Editing a minibinder against DinB

The target is damage-inducible protein DinB from Bacillaceae, possibly one domain of it: MHQRILLSSIFSQLEVANRSIIEMAILAEESDLNWSYLENKRSLGELLNHLSLLYRADYLIMEEASKDEMADYYLSHPFRRAENAGTELYKNFNALKEAFYSFSEAELMEEKISYWGTGYSRYEWLLEILGHIYHHRAQLHMYLELLGIRPRVLLFE

The starting binder has 67 residues: MRIDDDYSDEELQEMAEILAALIRRPGLSEEEYERLLRLYYAAVAVKDGQDAEEMVNFFSGARAARQ

Structure prediction before any mutation:
């Protein structure tokens, strides 16, 4: 029971990110999707796709997917449309939440090792995922501002 | 109106695009903005085969809590 309370706090913060991300995604017009602030950086569309896949991709990495398996995953999930980012985010979040609420206390504390060699418990991986989504949420906000679009969302609330 | 009863995927896509365009307009009240967001989430959910009320509540709930 105590582990469910701790998980609920983290998932509550992920829900804050989810809502603000989709609100910002709606503001991305078709004509802006190929835009980036630098030629070698993700376009707005690539960033939206990355956000939409993040929960599933990071879950697979935590579950010890290989570098090649992750490459295949990303290759099979190319960006489609801005509105697809929202539905993909929704589905991937729900799957992540269901999986984490199904883990026992022992499974949450089990060390999982990424294909690049970082070892964290599943609980620590969830904290890493929280930081990861918030990092890219801030990038999305910045991309929109650089395009002259002012989101109504708050980055600290 | 029950969006999922009478519309093709193509019509739902067009509705979502129109709603997104309305959401981008300046000068919306907070009430208008929230109402448009809920309609947008419903259209996108139906197009993707998701439960519209569930997805609308999923994306709208924490906004209400912040207010």
């Amino acid at each position: 029971m105590h582990q469910r309370i701790l998980l609920s706090s983290i998932f509550s913060q992920l829900e804050v990110a989810n809502r603000s991300i989709i609100e910002m995604a709606i503001l991305a017009e078709e004509s802006d999707l190929n835009w980036s602030y630098l030629e070698n950086k993700r376009s707005l569309g690539e960033l939206l796709n990355h956000l939409s896949l993040l929960y599933r991709a990071d879950y697979l990495i935590m579950e010890e997917a290989s570098k090649d398996e992750m490459a295949d995953y990303y290759l099979s999930h190319p960006f489609r449309r801005a509105e697809n980012a929202g539905t993909e985010l929704y589905k991937n979040f729900n799957a992540l939440k269901e999986a984490f609420y199904s883990f026992s206390e022992a499974e949450l504390m089990e060390e999982k090792i990424s294909y690049w060699g970082t070892g964290y418990s599943r609980y620590e991986w969830l904290l890493e995922i929280l930081g990861h989504i918030y990092h890219h949420r801030a990038q999305l906000h910045m991309y929109l501002e650089l395009l002259g679009i002012r989101p109504r969302v708050l980055l600290f609330e | 109106m029950r969006i999922d009863d009478d519309y093709s995927d193509e019509e739902l896509q067009e509705m979502a695009e129109i709603l997104a365009a309305l959401i981008r307009r300046p000068g919306l009240s907070e009430e208008e903005y929230e109402r448009l967001l809920r309609l947008y989430y419903a259209a996108v959910a139906v197009k993707d085969g998701q439960d519209a009320e569930e997805m609308v509540n999923f994306f709208s709930g924490a906004r209400a809590a912040r207010q």

The site is mostly helical. One target stretch runs from E15 to E29 and another from R81 to F93, with loop residues R152 and E157 also taking part. All structures and binding outcomes here are computer predictions, not measurements. Each candidate is built on and compared with the current lead, initially the starting binder. Residues are the binder's unless marked as the target's.

1. Problem: R24 hydrogen-bonds to the backbone of target I26, E54 grazes target Y90, and M55 rests on target T87 and Y90. Does R24I+E54S+M55Q bring stronger predicted binding? Solution: No, predicted binding weakens, and the lead stays. The complex cannot be modelled reliably, but isoleucine cannot make arginine's side-chain bond, a possible cost.

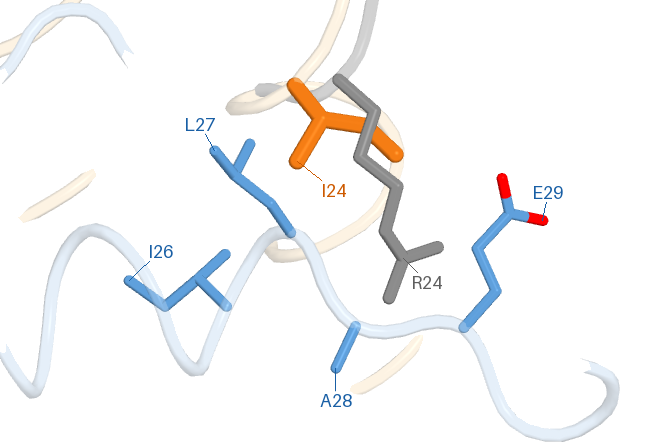
R24I on the earlier pose near target I26, L27 and E29, with the old side chain gray, the new one orange and target residues blue. The close-ups each come from a single predicted structure, whose polar contacts are dashed; some don't hold up in repeat predictions, and the text doesn't count them.

2. Problem: Loop residue Q50 touches target Y90 and K91, M55 target T87 and Y90, and A62 target R19. What is the expected outcome of Q50L+M55F+A62P? Solution: Probably improved binding, so this becomes the current lead. L50 and F55 both lie against target T87 and Y90, while P62 only brushes target R19. Better hydrophobic cover may outweigh the salt bridges lost from D48 and R66.

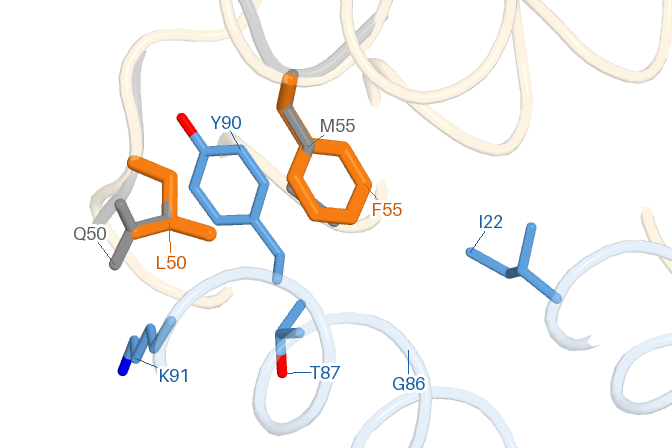
M55F and Q50L near target T87, Y90 and K91.

3. Problem: Q13 hydrogen-bonds to target E83, K47 skims target E83 and N84, and F59 contacts target N18, I22 and Y90. Is Q13N+K47R+F59Q predicted to be affinity-enhancing, affinity-reducing or neutral? Solution: Strongly enhancing in the model, and all three edits carry forward. N13 loses its bond, but R47 and Q59 bond to the backbone of target E83 and R19 respectively, and F55 reaches target I22. These new anchors plausibly contribute together.

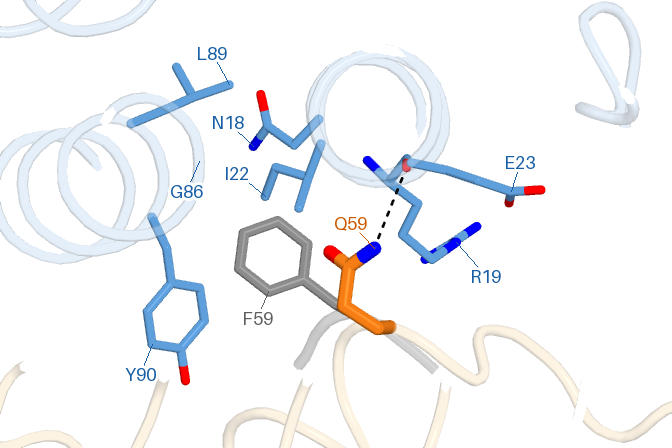
F59Q near target N18, R19, I22 and Y90.

4. Problem: R24 bonds to target I26, L50 covers target T87, Y90 and K91, and S60 has no steady partner. Does R24A+L50T+S60Y hold the modelled target more tightly? Solution: Seemingly not; its predicted grip loosens greatly, and the lead stays. No dependable pose emerges. Shortening two contacting side chains may remove too much support.

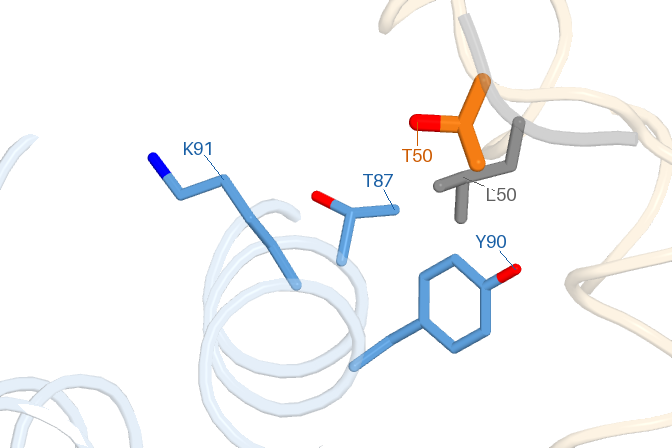
L50T near target T87, Y90 and K91.

5. Problem: A20 grazes target I26, while Y33 hydrogen-bonds to target E23 and leans on target R152. Does A20V+Y33W strengthen predicted binding? Solution: No, it is predicted to weaken greatly, and the edits are dropped. V20 meets target I26 more fully and W33 keeps tyrosine's partners, so the contacts do not explain the loss.

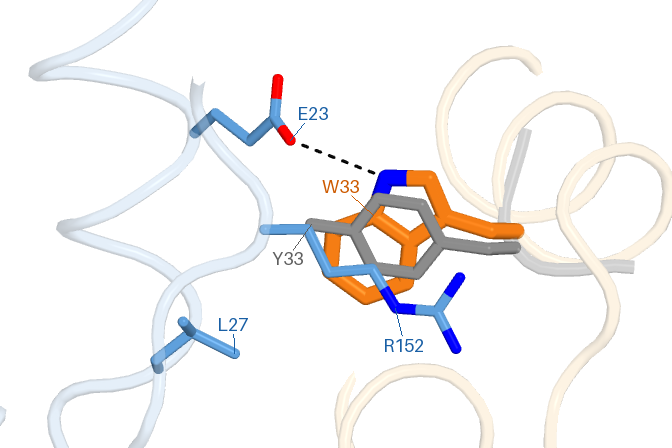
Y33W near target E23, L27 and R152.

6. Problem: R24 bonds to target I26, the backbone of L28 bonds to target R152, and L50 covers target Y90. What is expected of R24I+L28F+L50A? Solution: Probably much diminished binding; the lead stays. The pose is uncertain, but losing arginine's bond and leucine's bulk at 50 could hurt both ends of the interface.

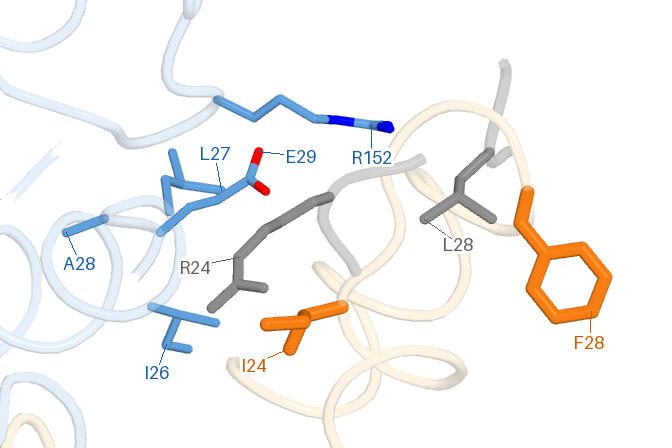
R24I and L28F on the earlier pose near target I26, E29 and R152.

7. Problem: S29 skims target R152, F55 touches target I22, T87 and Y90, and F58 spans target E15, N18, R19, Y90 and F93. How would you classify the predicted effect of S29N+F55L+F58L? Solution: Strongly affinity-reducing in the model, so it is set aside. No reliable pose is found. Leucines may be too small to replace two rings on this broad surface.

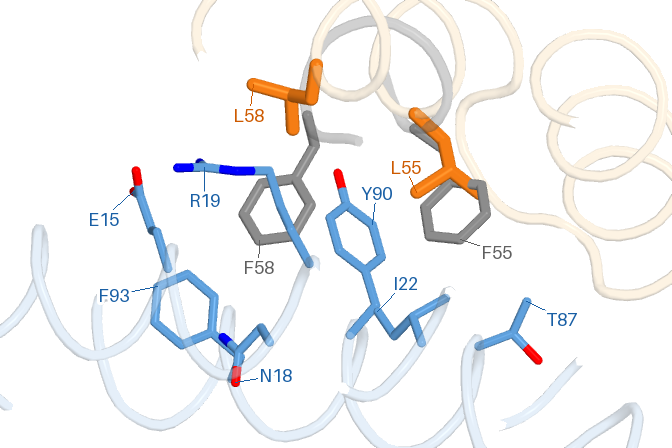
F58L and F55L on the earlier pose near target I22, Y90 and F93.

8. Problem: A20 lightly touches target I26, and D48 hydrogen-bonds to target N84 and T87. Does A20P+D48L grip more tightly in the model? Solution: Seemingly not; the predicted grip is far looser, and the lead stays. L48 contacts target T87, Y90 and K91, but its hydrogen bonds vanish, as does R47's. Proline may also strain the first helix.

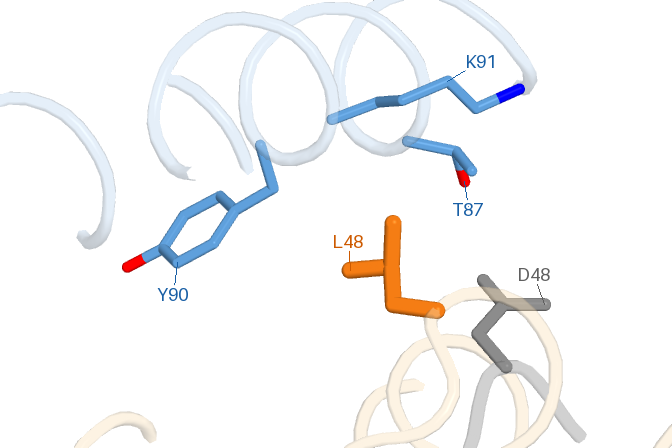
D48L near target T87, Y90 and K91, with the old binder laid onto the new pose.

9. Problem: E17 sits near the like charge of target E83, and Y33 bonds to target E23. Does E17V+Y33L bring stronger predicted binding? Solution: No, predicted binding weakens, and neither edit is kept. V17 has no steady contact, and L33 retains only target R152. Losing the bond may matter, although candidate 5 shows that keeping it is no guarantee.

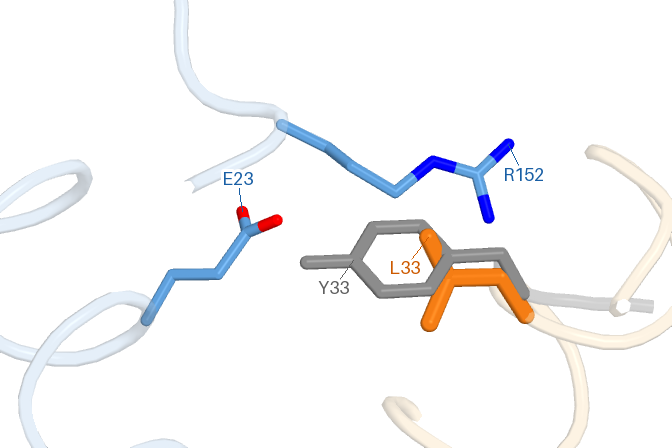
Y33L near target E23 and R152.

10. Problem: V44 rests on target T87, D48 bonds to target N84 and T87, and G61 grazes target R19. What is the expected outcome of V44I+D48N+G61M? Solution: Probably much weaker binding; the lead stays. I44 adds target E83, N48 loses target N84, and M61 finds no partner. R47 trades its backbone bond for other polar contacts. As in candidate 8, removing aspartate may unsettle this polar cluster.

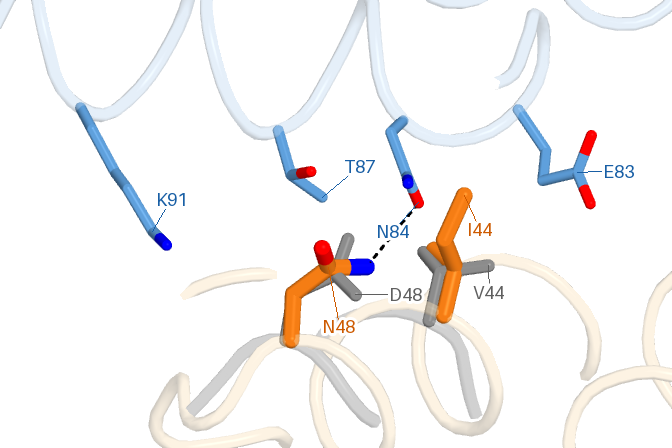
D48N and V44I near target E83, N84, T87 and K91.

11. Problem: E17 lies near target E83, Y41 touches target I26, and R47 bonds to the backbone of target E83. Is E17A+Y41F+R47T predicted to enhance affinity, reduce it or leave it alone? Solution: A large predicted reduction, so it is dropped. The pose is unreliable, though threonine is probably too short to replace arginine's bond.

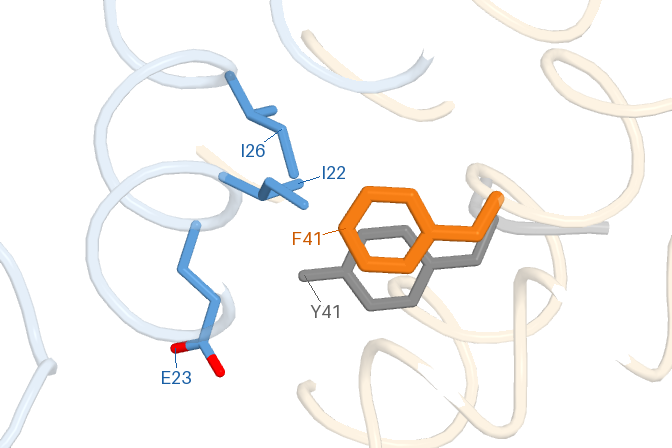
Y41F near target I22, E23 and I26.

12. Problem: L28's backbone bonds to target R152, while Y40 and Y41 flank target I26. Does L28Y+Y40R+Y41K hold the modelled target more tightly? Solution: Seemingly not; the predicted hold is far weaker, and the lead stays. No trustworthy pose results. Charged side chains probably make poor cover for an isoleucine.

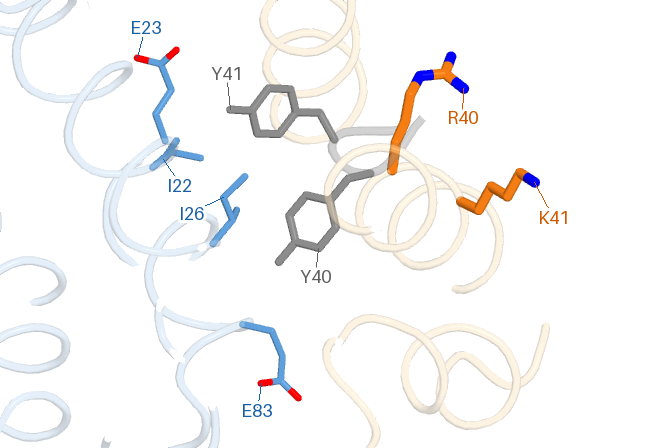
Y40R and Y41K near target I22, E23, I26 and E83.

13. Problem: L28 bonds to target R152, Y33 bonds to target E23, and Y41 touches target I26. Does L28M+Y33W+Y41F strengthen predicted binding? Solution: No, predicted binding falls sharply, and the edits are discarded. Without a credible pose the cause is unclear, though each edited position has also changed in an earlier losing candidate.

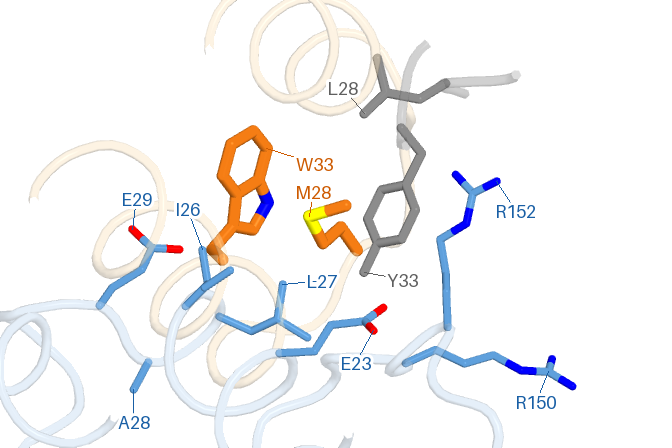
Y33W and L28M on the earlier pose near target E23, L27 and R152.

14. Problem: A20 skims target I26, R24 bonds to that residue's backbone, and P62 brushes target R19. What is expected of A20E+R24M+P62V? Solution: Probably much diminished binding; the lead stays. The pose is again uncertain. Methionine offers length without arginine's hydrogen-bond donors, and glutamate may suit target I26 poorly.

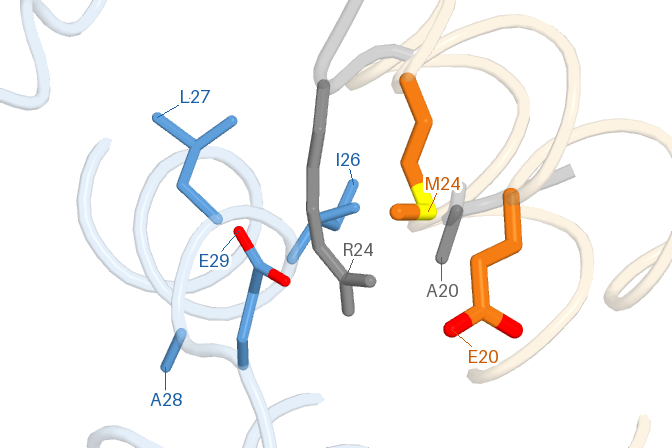
R24M and A20E on the earlier pose near target I26, L27 and E29.

15. Problem: R47 and Q59 bond to the backbone of target E83 and R19, and F55 touches target I22, T87 and Y90. How would you classify the predicted effect of R47K+F55M+Q59F? Solution: Strongly affinity-reducing in the model, so these reversions are dropped. F59 regains its old contacts, but both backbone bonds disappear and M55 misses target I22. This suggests the three positions matter as a group.

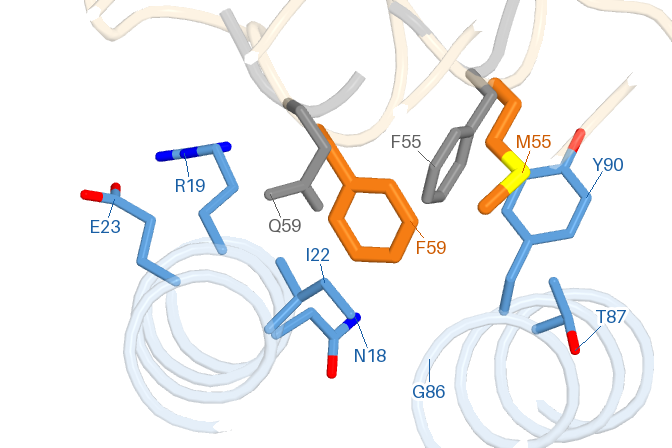
Q59F and F55M near target R19, I22, T87 and Y90.

16. Problem: E17 sits near target E83, and F58 spans target E15, N18, R19, Y90 and F93. Does E17R+F58Y grip more tightly in the model? Solution: Seemingly yes, and it becomes the current lead. Y58 keeps those contacts and adds a hydrogen bond to target N18, while R24 gains one to the backbone of target A28. R17 merely exchanges one like-charge neighbor for another, target R81, so the hydroxyl is a plausible but unisolated cause.

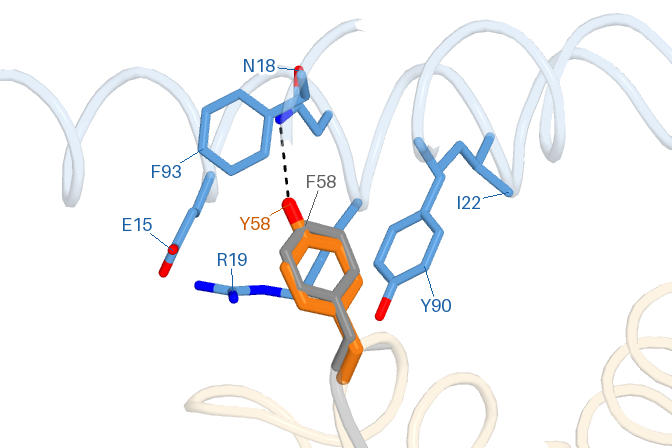
F58Y near target E15, N18, R19, Y90 and F93.

17. Problem: E34 has no steady partner, V44 rests on target T87, and G61 grazes target R19. Does E34V+V44T+G61A bring stronger predicted binding? Solution: No; predicted binding roughly matches the lead, which stays. T44 only skims target E83 and T87, and V34 and A61 make no lasting contact. These positions seem tolerant of such edits.

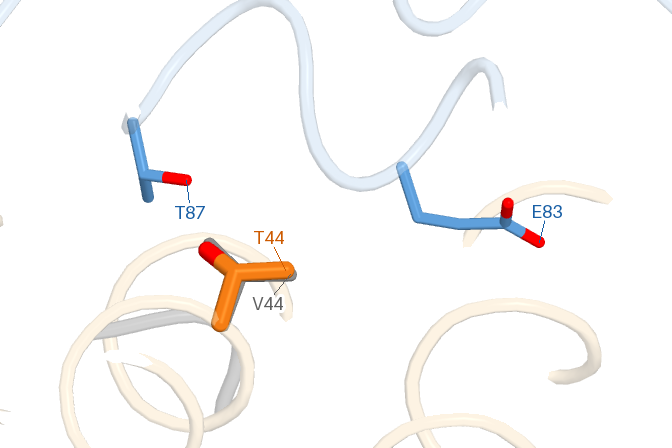
V44T near target E83 and T87.

18. Problem: V44 touches target T87, and R63 forms a salt bridge with target E23. What is the expected outcome of V44T+R63Y? Solution: Probably unchanged binding, so the lead stays. T44's contact lightens, Y63 settles on target R19, and R47 bonds to target T87. The salt bridge appears dispensable or compensated.

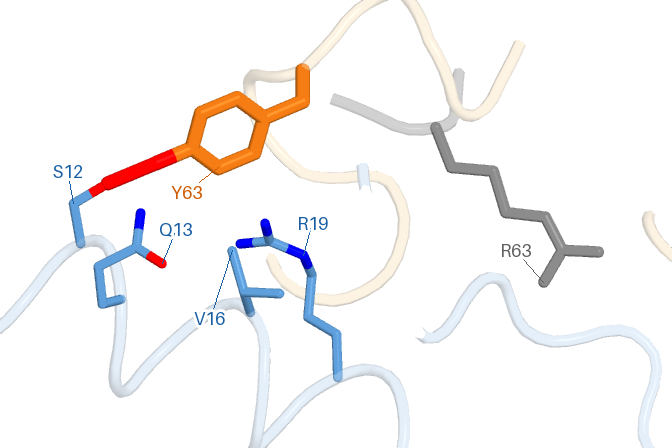
R63Y near target V16 and R19, with the old binder laid onto the new pose.

19. Problem: Y7 has no steady contact, E54 grazes target Y90, and R63 pairs with target E23. Is Y7G+E54A+R63Y predicted to be enhancing, reducing or neutral? Solution: About neutral in the model; the lead stays. G7 has no steady partner, and A54 still grazes target Y90. Y63 now lacks any firm contact, again suggesting that the salt bridge adds little.

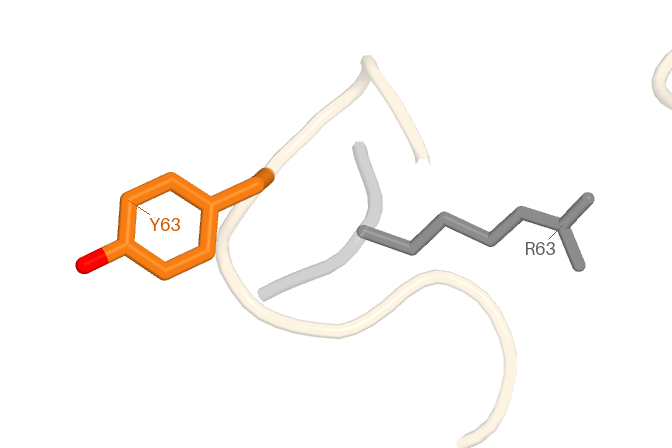
R63Y with the old binder laid onto the new pose and no target residue close enough to draw.

The best design is candidate 16, predicted to bind far better than the start, with a confidently modelled interface. It carries Q13N+E17R+K47R+Q50L+M55F+F58Y+F59Q+A62P: MRIDDDYSDEELNEMARILAALIRRPGLSEEEYERLLRLYYAAVAVRDGLDAEEFVNYQSGPRAARQ

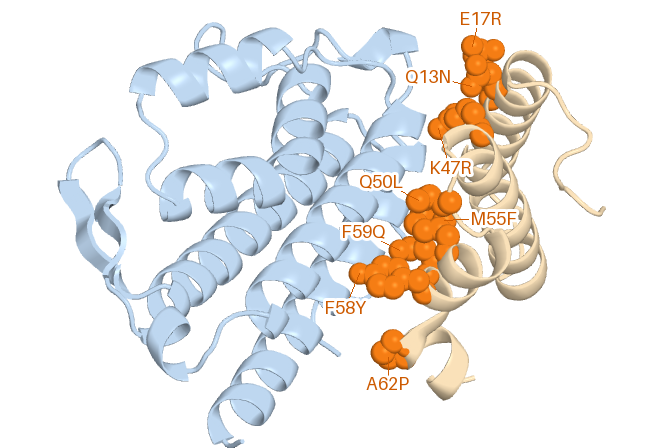
The final complex, with the target pale blue, the binder pale orange and side chains that differ from the start as orange spheres.

The predictions favor hydrophobic cover around target I22, T87 and Y90, supplied by L50, F55 and a ring at 58, with Y40 and Y41 against target I26. They also favor polar side chains that reach the target's backbone: R24 to target I26 and A28, R47 to target E83, and Q59 to target R19. D48, Y33 and Y58 add hydrogen bonds to target T87, E23 and N18 respectively.

Because edits always come in groups, these preferences are inferences. The predictions argue against shrinking the hydrophobic side chains, placing charges beside target I26, or replacing R24, L28, Y33 or D48. Positions 7, 34, 44, 54, 61 and 63 appear to leave more room for change.